Designing a minibinder against a Ralstonia XRE-family regulator

The starting design is a helical minibinder of 74 residues that sets its first and third helices, along with a stretch of loop, against an XRE-family transcriptional regulator from Ralstonia. All structures and outcomes here are computed predictions, not measurements.

The target, possibly one domain of the full protein: MIDERAKPEPEQVQAFGSRVRECRTAKGWNQRELAERIGVDRNWVSSIESGRQNVSLQTLRKFADALSVAPTDLLR

The starting binder: EADPFEDIDFANMTISEFRDFIESEASPETLERIEDRLRASSSQSYLYELFRYARRALEAQRERDERRAARLAQ

Predicted structure:
Amino acid sequence: MIDERAKPEPEQVQAFGSRVRECRTAKGWNQRELAERIGVDRNWVSSIESGRQNVSLQTLRKFADALSVAPTDLLR
Amino acid sequence: EADPFEDIDFANMTISEFRDFIESEASPETLERIEDRLRASSSQSYLYELFRYARRALEAQRERDERRAARLAQ
């Protein structure tokens, strides 16, 4: 459900979420499998992929490591 | 030589804070000093790569925008 009152995240945060989803699906993983590899809750992964989480660069690196891509691939 | 941003913990900076930092400019010289410090940290080499990438991407975008503006002003 679209949240009518949520403040929008910046475009670069939304782009990060989209790239995480692209890389995850390219590996054939569901969100639970990605969450298990990072050590986080699946709902948090879902929130990230939907562009709702303005994560730290350290967290971005953890996603890149789990997805076997360069961190810069997730910042594009 | 002291880095004026030595106390910044880039690893904990959010994606949007990081972009704003690059765009709000430390001078090019200061950004280069920050890159050099990050490069020397082997445990944080990913920060060096992100910082370097973001700087180069911003410079390339500004060059494209300047060329477009110059053509439209003709």
């Amino acid at each position: 459900m679209i949240d009518e009152r949520a403040k929008p995240e910046p475009e670069q945060v939304q782009a990060f979420g989209s790239r995480v989803r692209e890389c995850r699906t390219a590996k054939g993983w569901n969100q639970r499998e990605l969450a298990e590899r990072i050590g986080v809750d699946r709902n948090w992964v879902s929130s990230i992929e939907s562009g709702r989480q303005n994560v730290s660069l350290q967290t971005l690196r953890k996603f890149a490591d789990a997805l076997s891509v360069a961190p810069t691939d997730l910042l594009r | 030589e002291a880095d004026p941003f030595e106390d910044i913990d880039f690893a904990n900076m959010t994606i949007s804070e990081f972009r704003d930092f690059i765009e709000s400019e430390a001078s090019p010289e200061t950004l280069e000093r920050i890159e050099d410090r990050l490069r020397a940290s082997s445990s944080q080499s990913y920060l060096y790569e992100l910082f370097r990438y973001a700087r180069r991407a911003l410079e390339a975008q500004r060059e494209r925008d300047e060329r477009r503006a110059a053509r439209l002003a003709q």

The binder's A11, M13 and I15 form backbone hydrogen bonds along target V55, L57 and Q58, while its T14 and S16 bond to target N54. Binder I15 nestles against target Q12, F16, V55 and L60. The binder's F18, L47 and L50 gather around target L57, with its Y46 and Y53 flanking this patch. Each variant is built on the best design so far, the parent sequence, and compared with it.

We begin with I15->F/F18->M/R19->I/L47->Q. Besides I15, this replaces residues that rest on target Q12, L57 and L75. The changes leave the predicted hold on the target far looser. No reliable pose emerges, so the contacts cannot tell us which change is responsible.

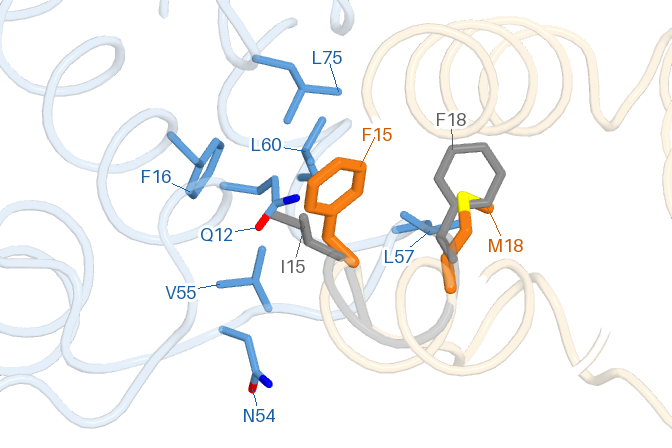
I15->F and F18->M near target F16, L57 and L60, with old side chains gray, new ones orange and target residues blue. In every panel, a dashed line is a polar contact in that particular model; the text follows the consensus of the predictions, so the two can differ.

The binder is next changed by I15->L alone, at the side chain facing target F16 and L60. No net effect on binding is predicted. Leucine keeps the backbone bonds and exchanges target Q12 and L60 for V13, suggesting that the site accepts another aliphatic residue of the same size. The parent sequence keeps isoleucine.

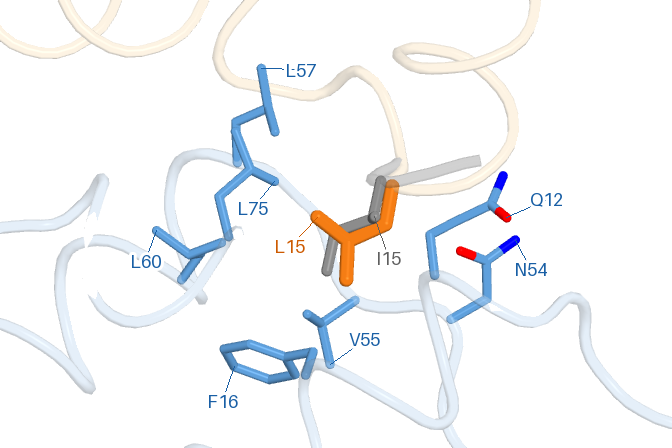
I15->L among target Q12, F16, V55 and L60.

In N12->Q/S16->T/F18->M/L50->W, the best-connected residue replaced is L50, which touches target L57, L60, P71, T72 and L75. The calculation suggests much poorer binding. Tryptophan retains only L57 and L75, and binder M18 loses target L75, although the new glutamine bonds to target Q58. The indole may be too bulky here, but its effect is not isolated.

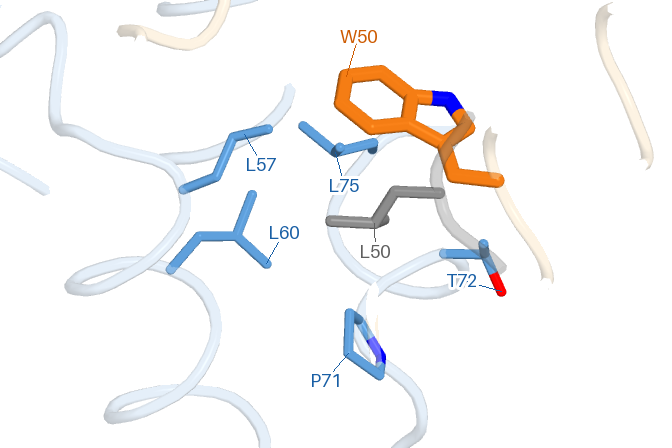
L50->W beside target L57, L60, P71, T72 and L75.

R19->F replaces an arginine on the first helix that leans on target Q12. With this change, the modelled complex appears more stable, and the variant becomes the parent sequence. The ring keeps Q12 and reaches target L75, while binder I15 gains target V13 and L75. A couple of third-helix contacts lapse, but an uncharged ring probably suits the edge of this hydrophobic patch better than arginine.

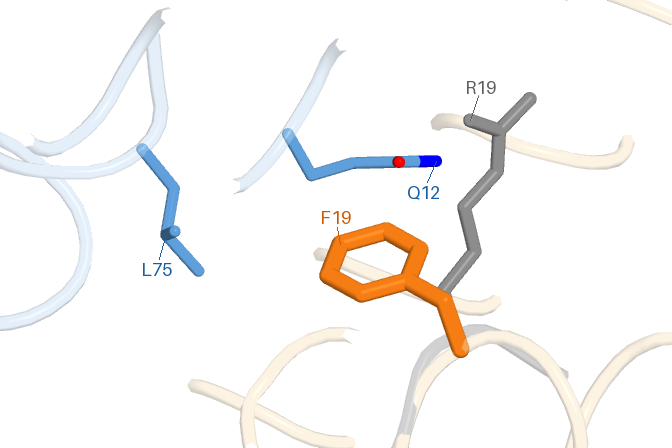
R19->F with target Q12 and L75.

Consider N12->R/F18->L/Y46->W/Y53->F. In that order, the old residues graze target S56 and Q58, touch L57, meet R61, and cover T72, L75 and R76. Predicted binding does not change, and the set is not kept. Tryptophan adds target L57, but the Y53 hydrogen bond and the F19 contact, both to target L75, disappear. Gains and losses may cancel.

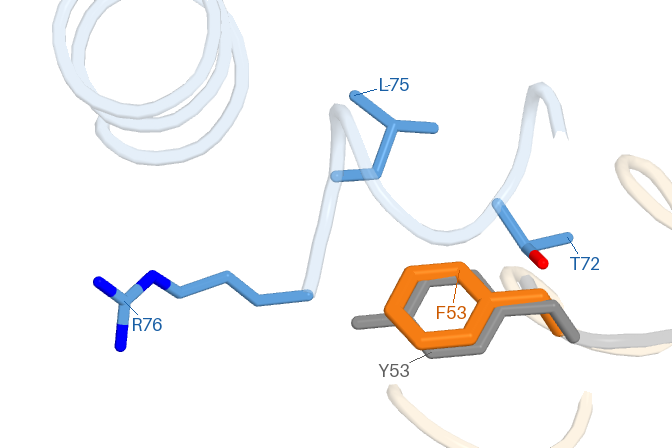
Y53->F against target T72, L75 and R76.

I15->L/L47->I/L50->Y/Y53->L alters the residue facing target F16 and three third-helix residues that span target L57 to R76. This variant is predicted to reduce affinity sharply. Binder I47 only brushes target L57, L53 loses target R76, and Y50 trades target T72 for L75. Since I15->L was tolerated alone, disturbed packing along the third helix is the likelier cause.

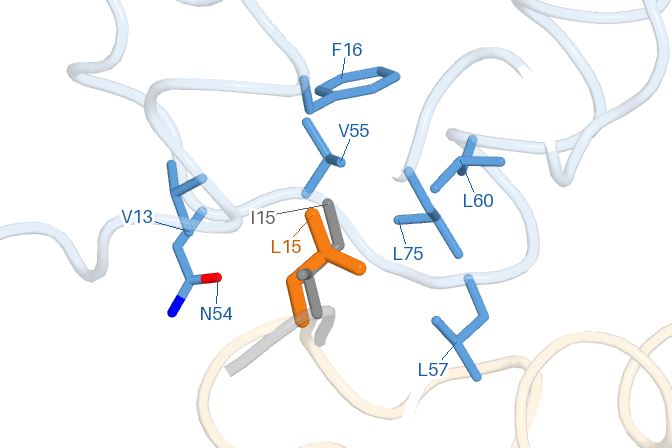
I15->L near target V13, F16, V55 and L60.

E1->S/F18->L/Y46->W/L50->I changes the free amino terminus, F18 on target L57, Y46 on target R61, and L50 on target L57, L60, P71 and T72. It leaves the predicted grip tighter, and all four changes join F19 in the parent sequence. Tryptophan spans target L57, Q58 and R61, leucine stays on L57, and isoleucine keeps just L57 and P71. The broader ring may help, yet F18->L and Y46->W also appeared in a neutral set, so no single change earns the credit. Binder F19 loses target L75, suggesting that this contact is dispensable.

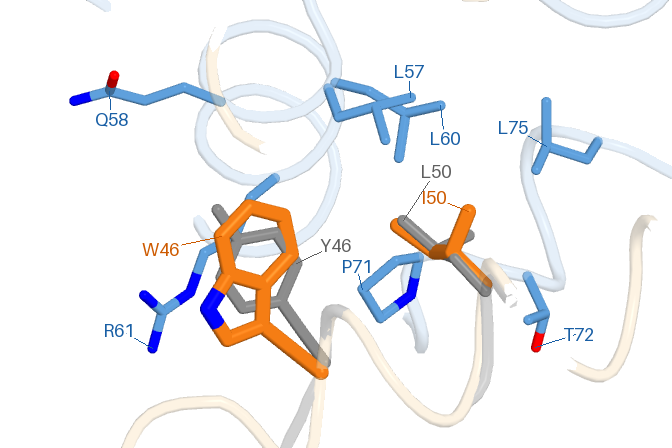
L50->I and Y46->W around target L57, Q58, R61 and P71.

Y53->F removes the hydroxyl from a ring that lies on target T72, L75 and R76 and bonds to the L75 backbone. What follows for predicted binding is no net effect. The packing survives without the bond, so the ring seems to do most of the work. Tyrosine stays.

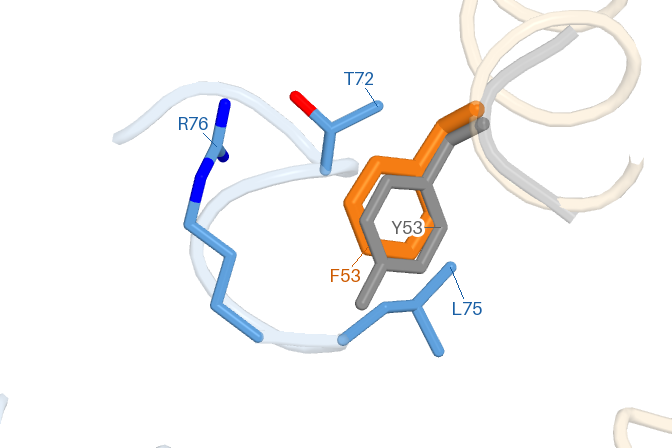
Y53->F beside target T72, L75 and R76.

A11->I/M13->F/F19->H/L47->A replaces two loop residues bonded to the backbone of target L57 and Q58, plus side chains touching target Q12 and L57. Modelling suggests far poorer binding. Alanine no longer reaches the target, and binder I11 loses the backbone bond to target L57, though histidine gains a bond to target Q12. Loosening around L57 is a plausible explanation.

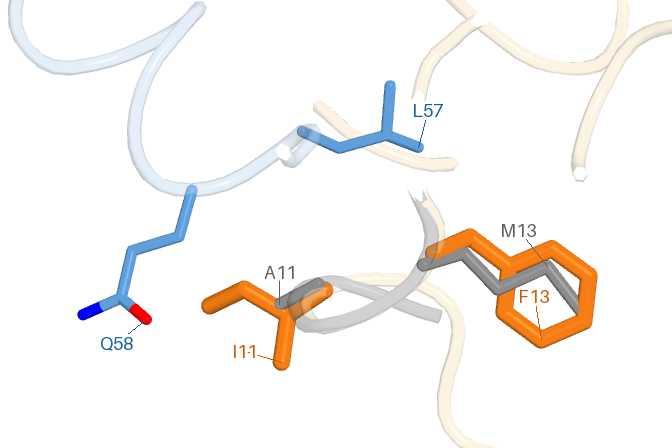
A11->I and M13->F next to target L57 and Q58.

R33->H falls on the second helix, where arginine makes no lasting target contact. The modelled complex appears as stable as with the parent sequence, which is retained. Histidine makes no steady contact either, presumably because the position lies outside the interface.

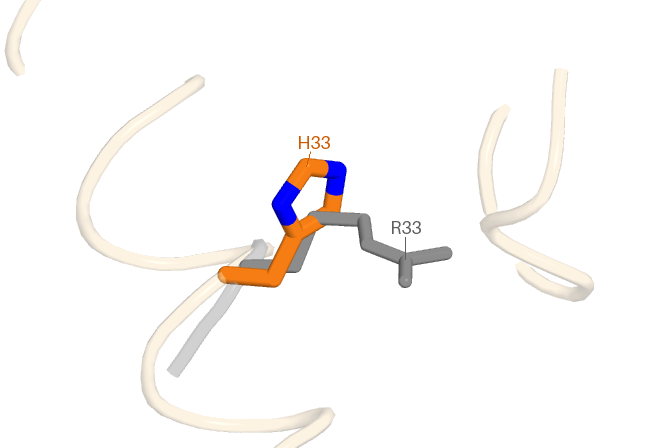
R33->H, with no target residue near enough to show.

Now take I15->T/S16->E/L18->I/F19->Y, where the old residues touch, among others, target F16, N54, L57 and Q12, respectively. It hurts predicted binding badly. Threonine merely skims the site that isoleucine filled, the hydrogen bonds to target N54 vanish, and glutamate sits near target E9. Lost hydrophobic packing and charge repulsion could both contribute.

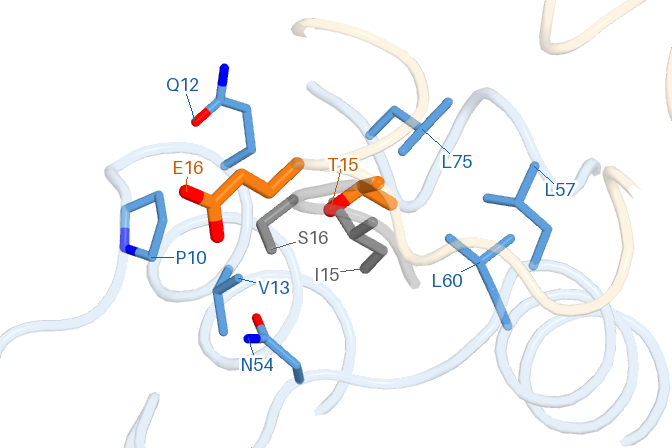
I15->T and S16->E near target P10, Q12, V13 and N54.

S16->T/F19->Y/S24->A/Y53->F involves S16 on target P10 and N54, F19 on target Q12, the noncontacting S24, and Y53 around target L75. The variant is predicted to be affinity-neutral and is set aside. Threonine preserves the N54 bonds and both rings keep their packing partners, probably because the replacements are so conservative.

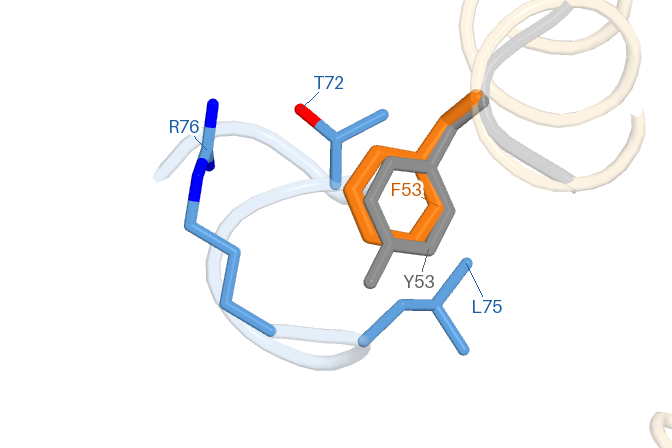
Y53->F facing target T72, L75 and R76.

A11->V/N12->V/I15->Y/S16->M alters the loop beside target Q58 and the two helix residues bonded to target N54. The computed hold becomes much looser. Tyrosine bonds to the backbone of target Q12 and V13 but gives up packing on V55 and L60, and neither it nor methionine bonds to N54. A large ring may shift the start of the helix, though the other changes could share the blame.

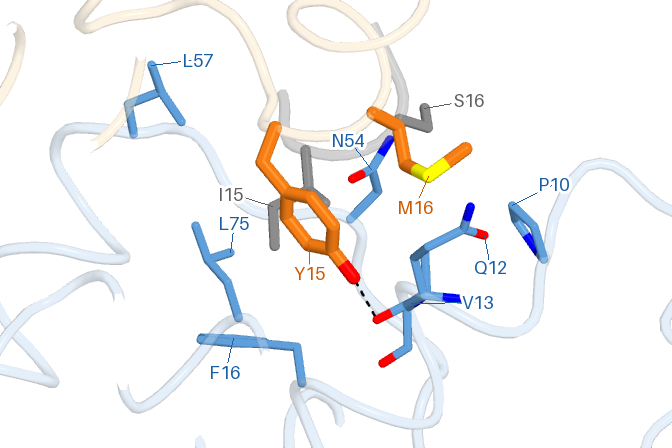
I15->Y and S16->M among target Q12, V13, F16 and N54.

E23->R reverses the charge of a first-helix residue with no stable target contact. The expected effect on binding is nil, and glutamate remains. Arginine finds no steady partner either, so target E9 apparently offers no useful salt bridge from here.

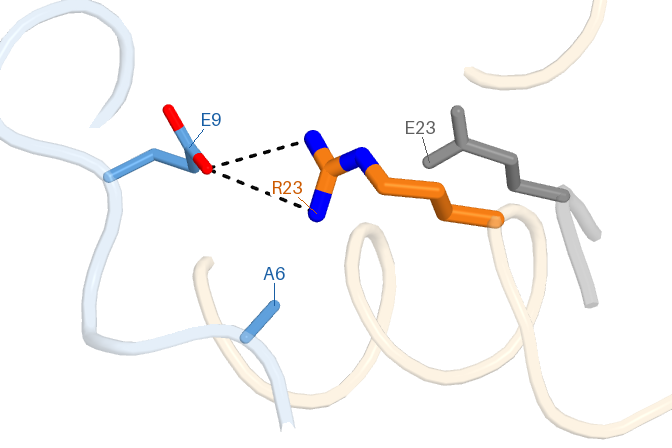
E23->R with target A6 and E9.

M13->I/S16->T/F19->Y/Y53->F combines a change at M13, whose backbone bonds to target L57, with changes facing target N54, Q12 and L75. The prediction suggests unchanged binding, and nothing is carried forward. Isoleucine keeps the bond and adds packing on L57, without evident benefit. The backbone seems to matter more than the side chain at this loop position.

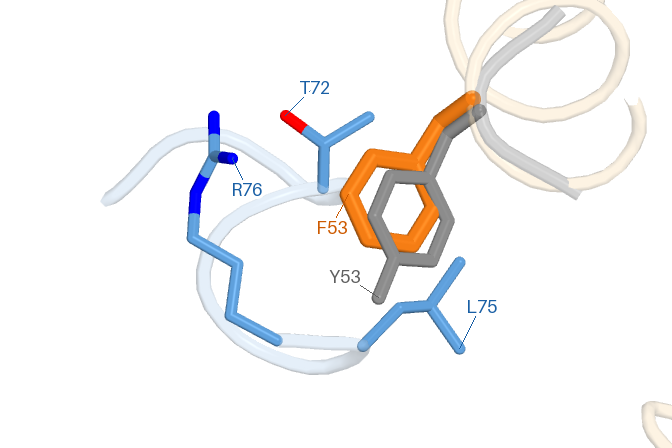
Y53->F alongside target T72, L75 and R76.

In M13->L/S16->T/E49->A/I50->L, the first two old residues bond to target L57 and N54, glutamate grazes T72, and isoleucine touches L57 and P71. The modelled complex appears about as stable as before, so the parent sequence stands. Binder L50 recovers target L60 and T72, and the hydrogen bonds persist. Either aliphatic isomer seems adequate at position 50.

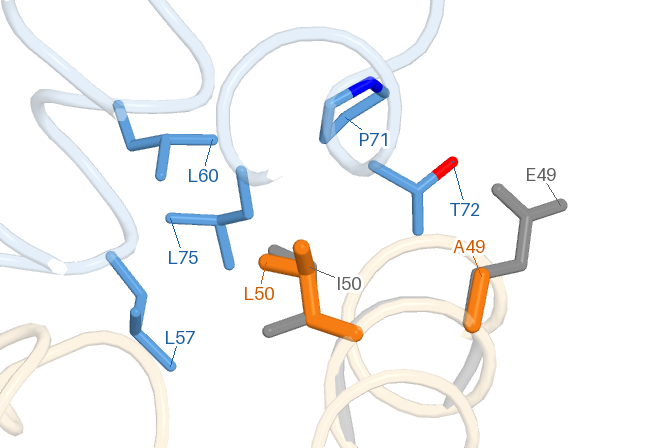
I50->L and E49->A near target L57, L60, P71 and T72.

Turn to A57->R, at a binder alanine on the third helix that has no steady target partner. It makes no appreciable difference to predicted binding and is not adopted. Arginine does bond to the backbone of target L75, but the cost of ordering and desolvating a long side chain may offset that.

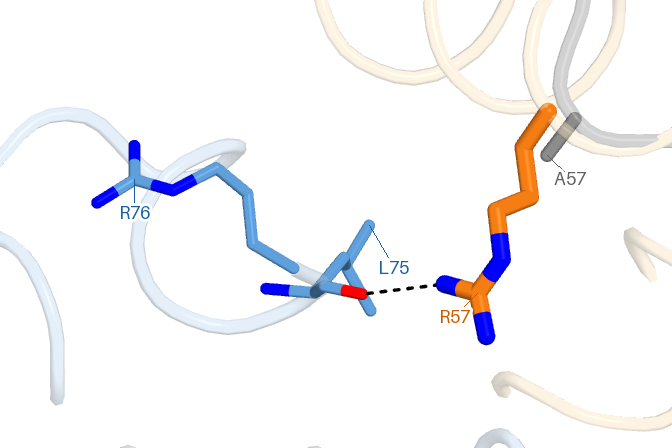
A57->R beside target L75 and R76.

M13->I/F19->Y/Y53->F/R71->P revisits the residues on target L57, Q12 and L75 and replaces a noncontacting arginine near the binder's end. The variant is computed to be neutral for affinity and is not kept. Isoleucine again adds packing on target L57, and the rings keep theirs. Proline is probably tolerated because any helix fraying would occur away from the interface.

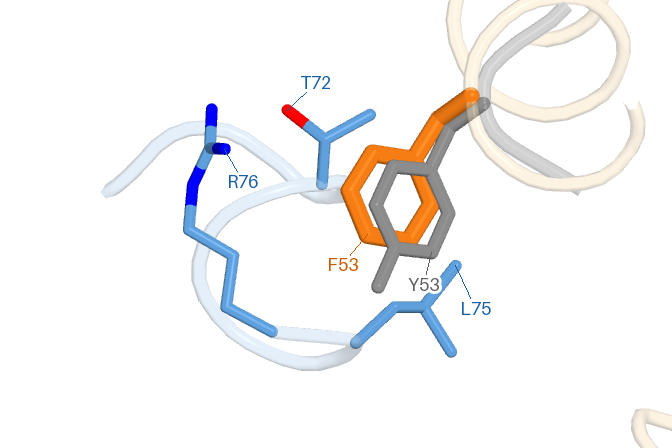
Y53->F with target T72, L75 and R76.

The best design overall carries E1->S/F18->L/R19->F/Y46->W/L50->I. It is predicted to bind better than the start, with a confidently modelled interface.

Its sequence: SADPFEDIDFANMTISELFDFIESEASPETLERIEDRLRASSSQSWLYEIFRYARRALEAQRERDERRAARLAQ

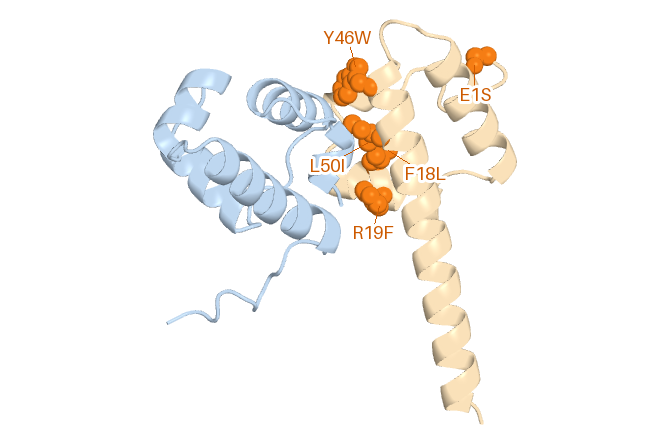
The whole final complex, with the target pale blue, the binder pale orange and side chains that differ from the start as orange spheres.

The predictions favor a binder that pairs its backbone at positions 11, 13 and 15 with target V55, L57 and Q58, and bonds to target N54 through T14 and a serine or threonine at 16. Binder position 15 wants a medium aliphatic side chain, isoleucine or leucine, against target F16. Phenylalanine at binder position 19, over target Q12, is the only improvement isolated by a single change, and tyrosine appears acceptable there too. Target L57 is best surrounded by hydrophobic binder residues, here L18, W46, L47 and isoleucine or leucine at 50, while an aromatic ring at binder position 53 covers target T72, L75 and R76.

On the binder, the predictions argue against aromatic or small polar residues at 15, glutamate or methionine at 16, replacing L47, and large rings at 50, although each warning comes from variants with several changes. Single changes outside the main contact patch bring no predicted gain.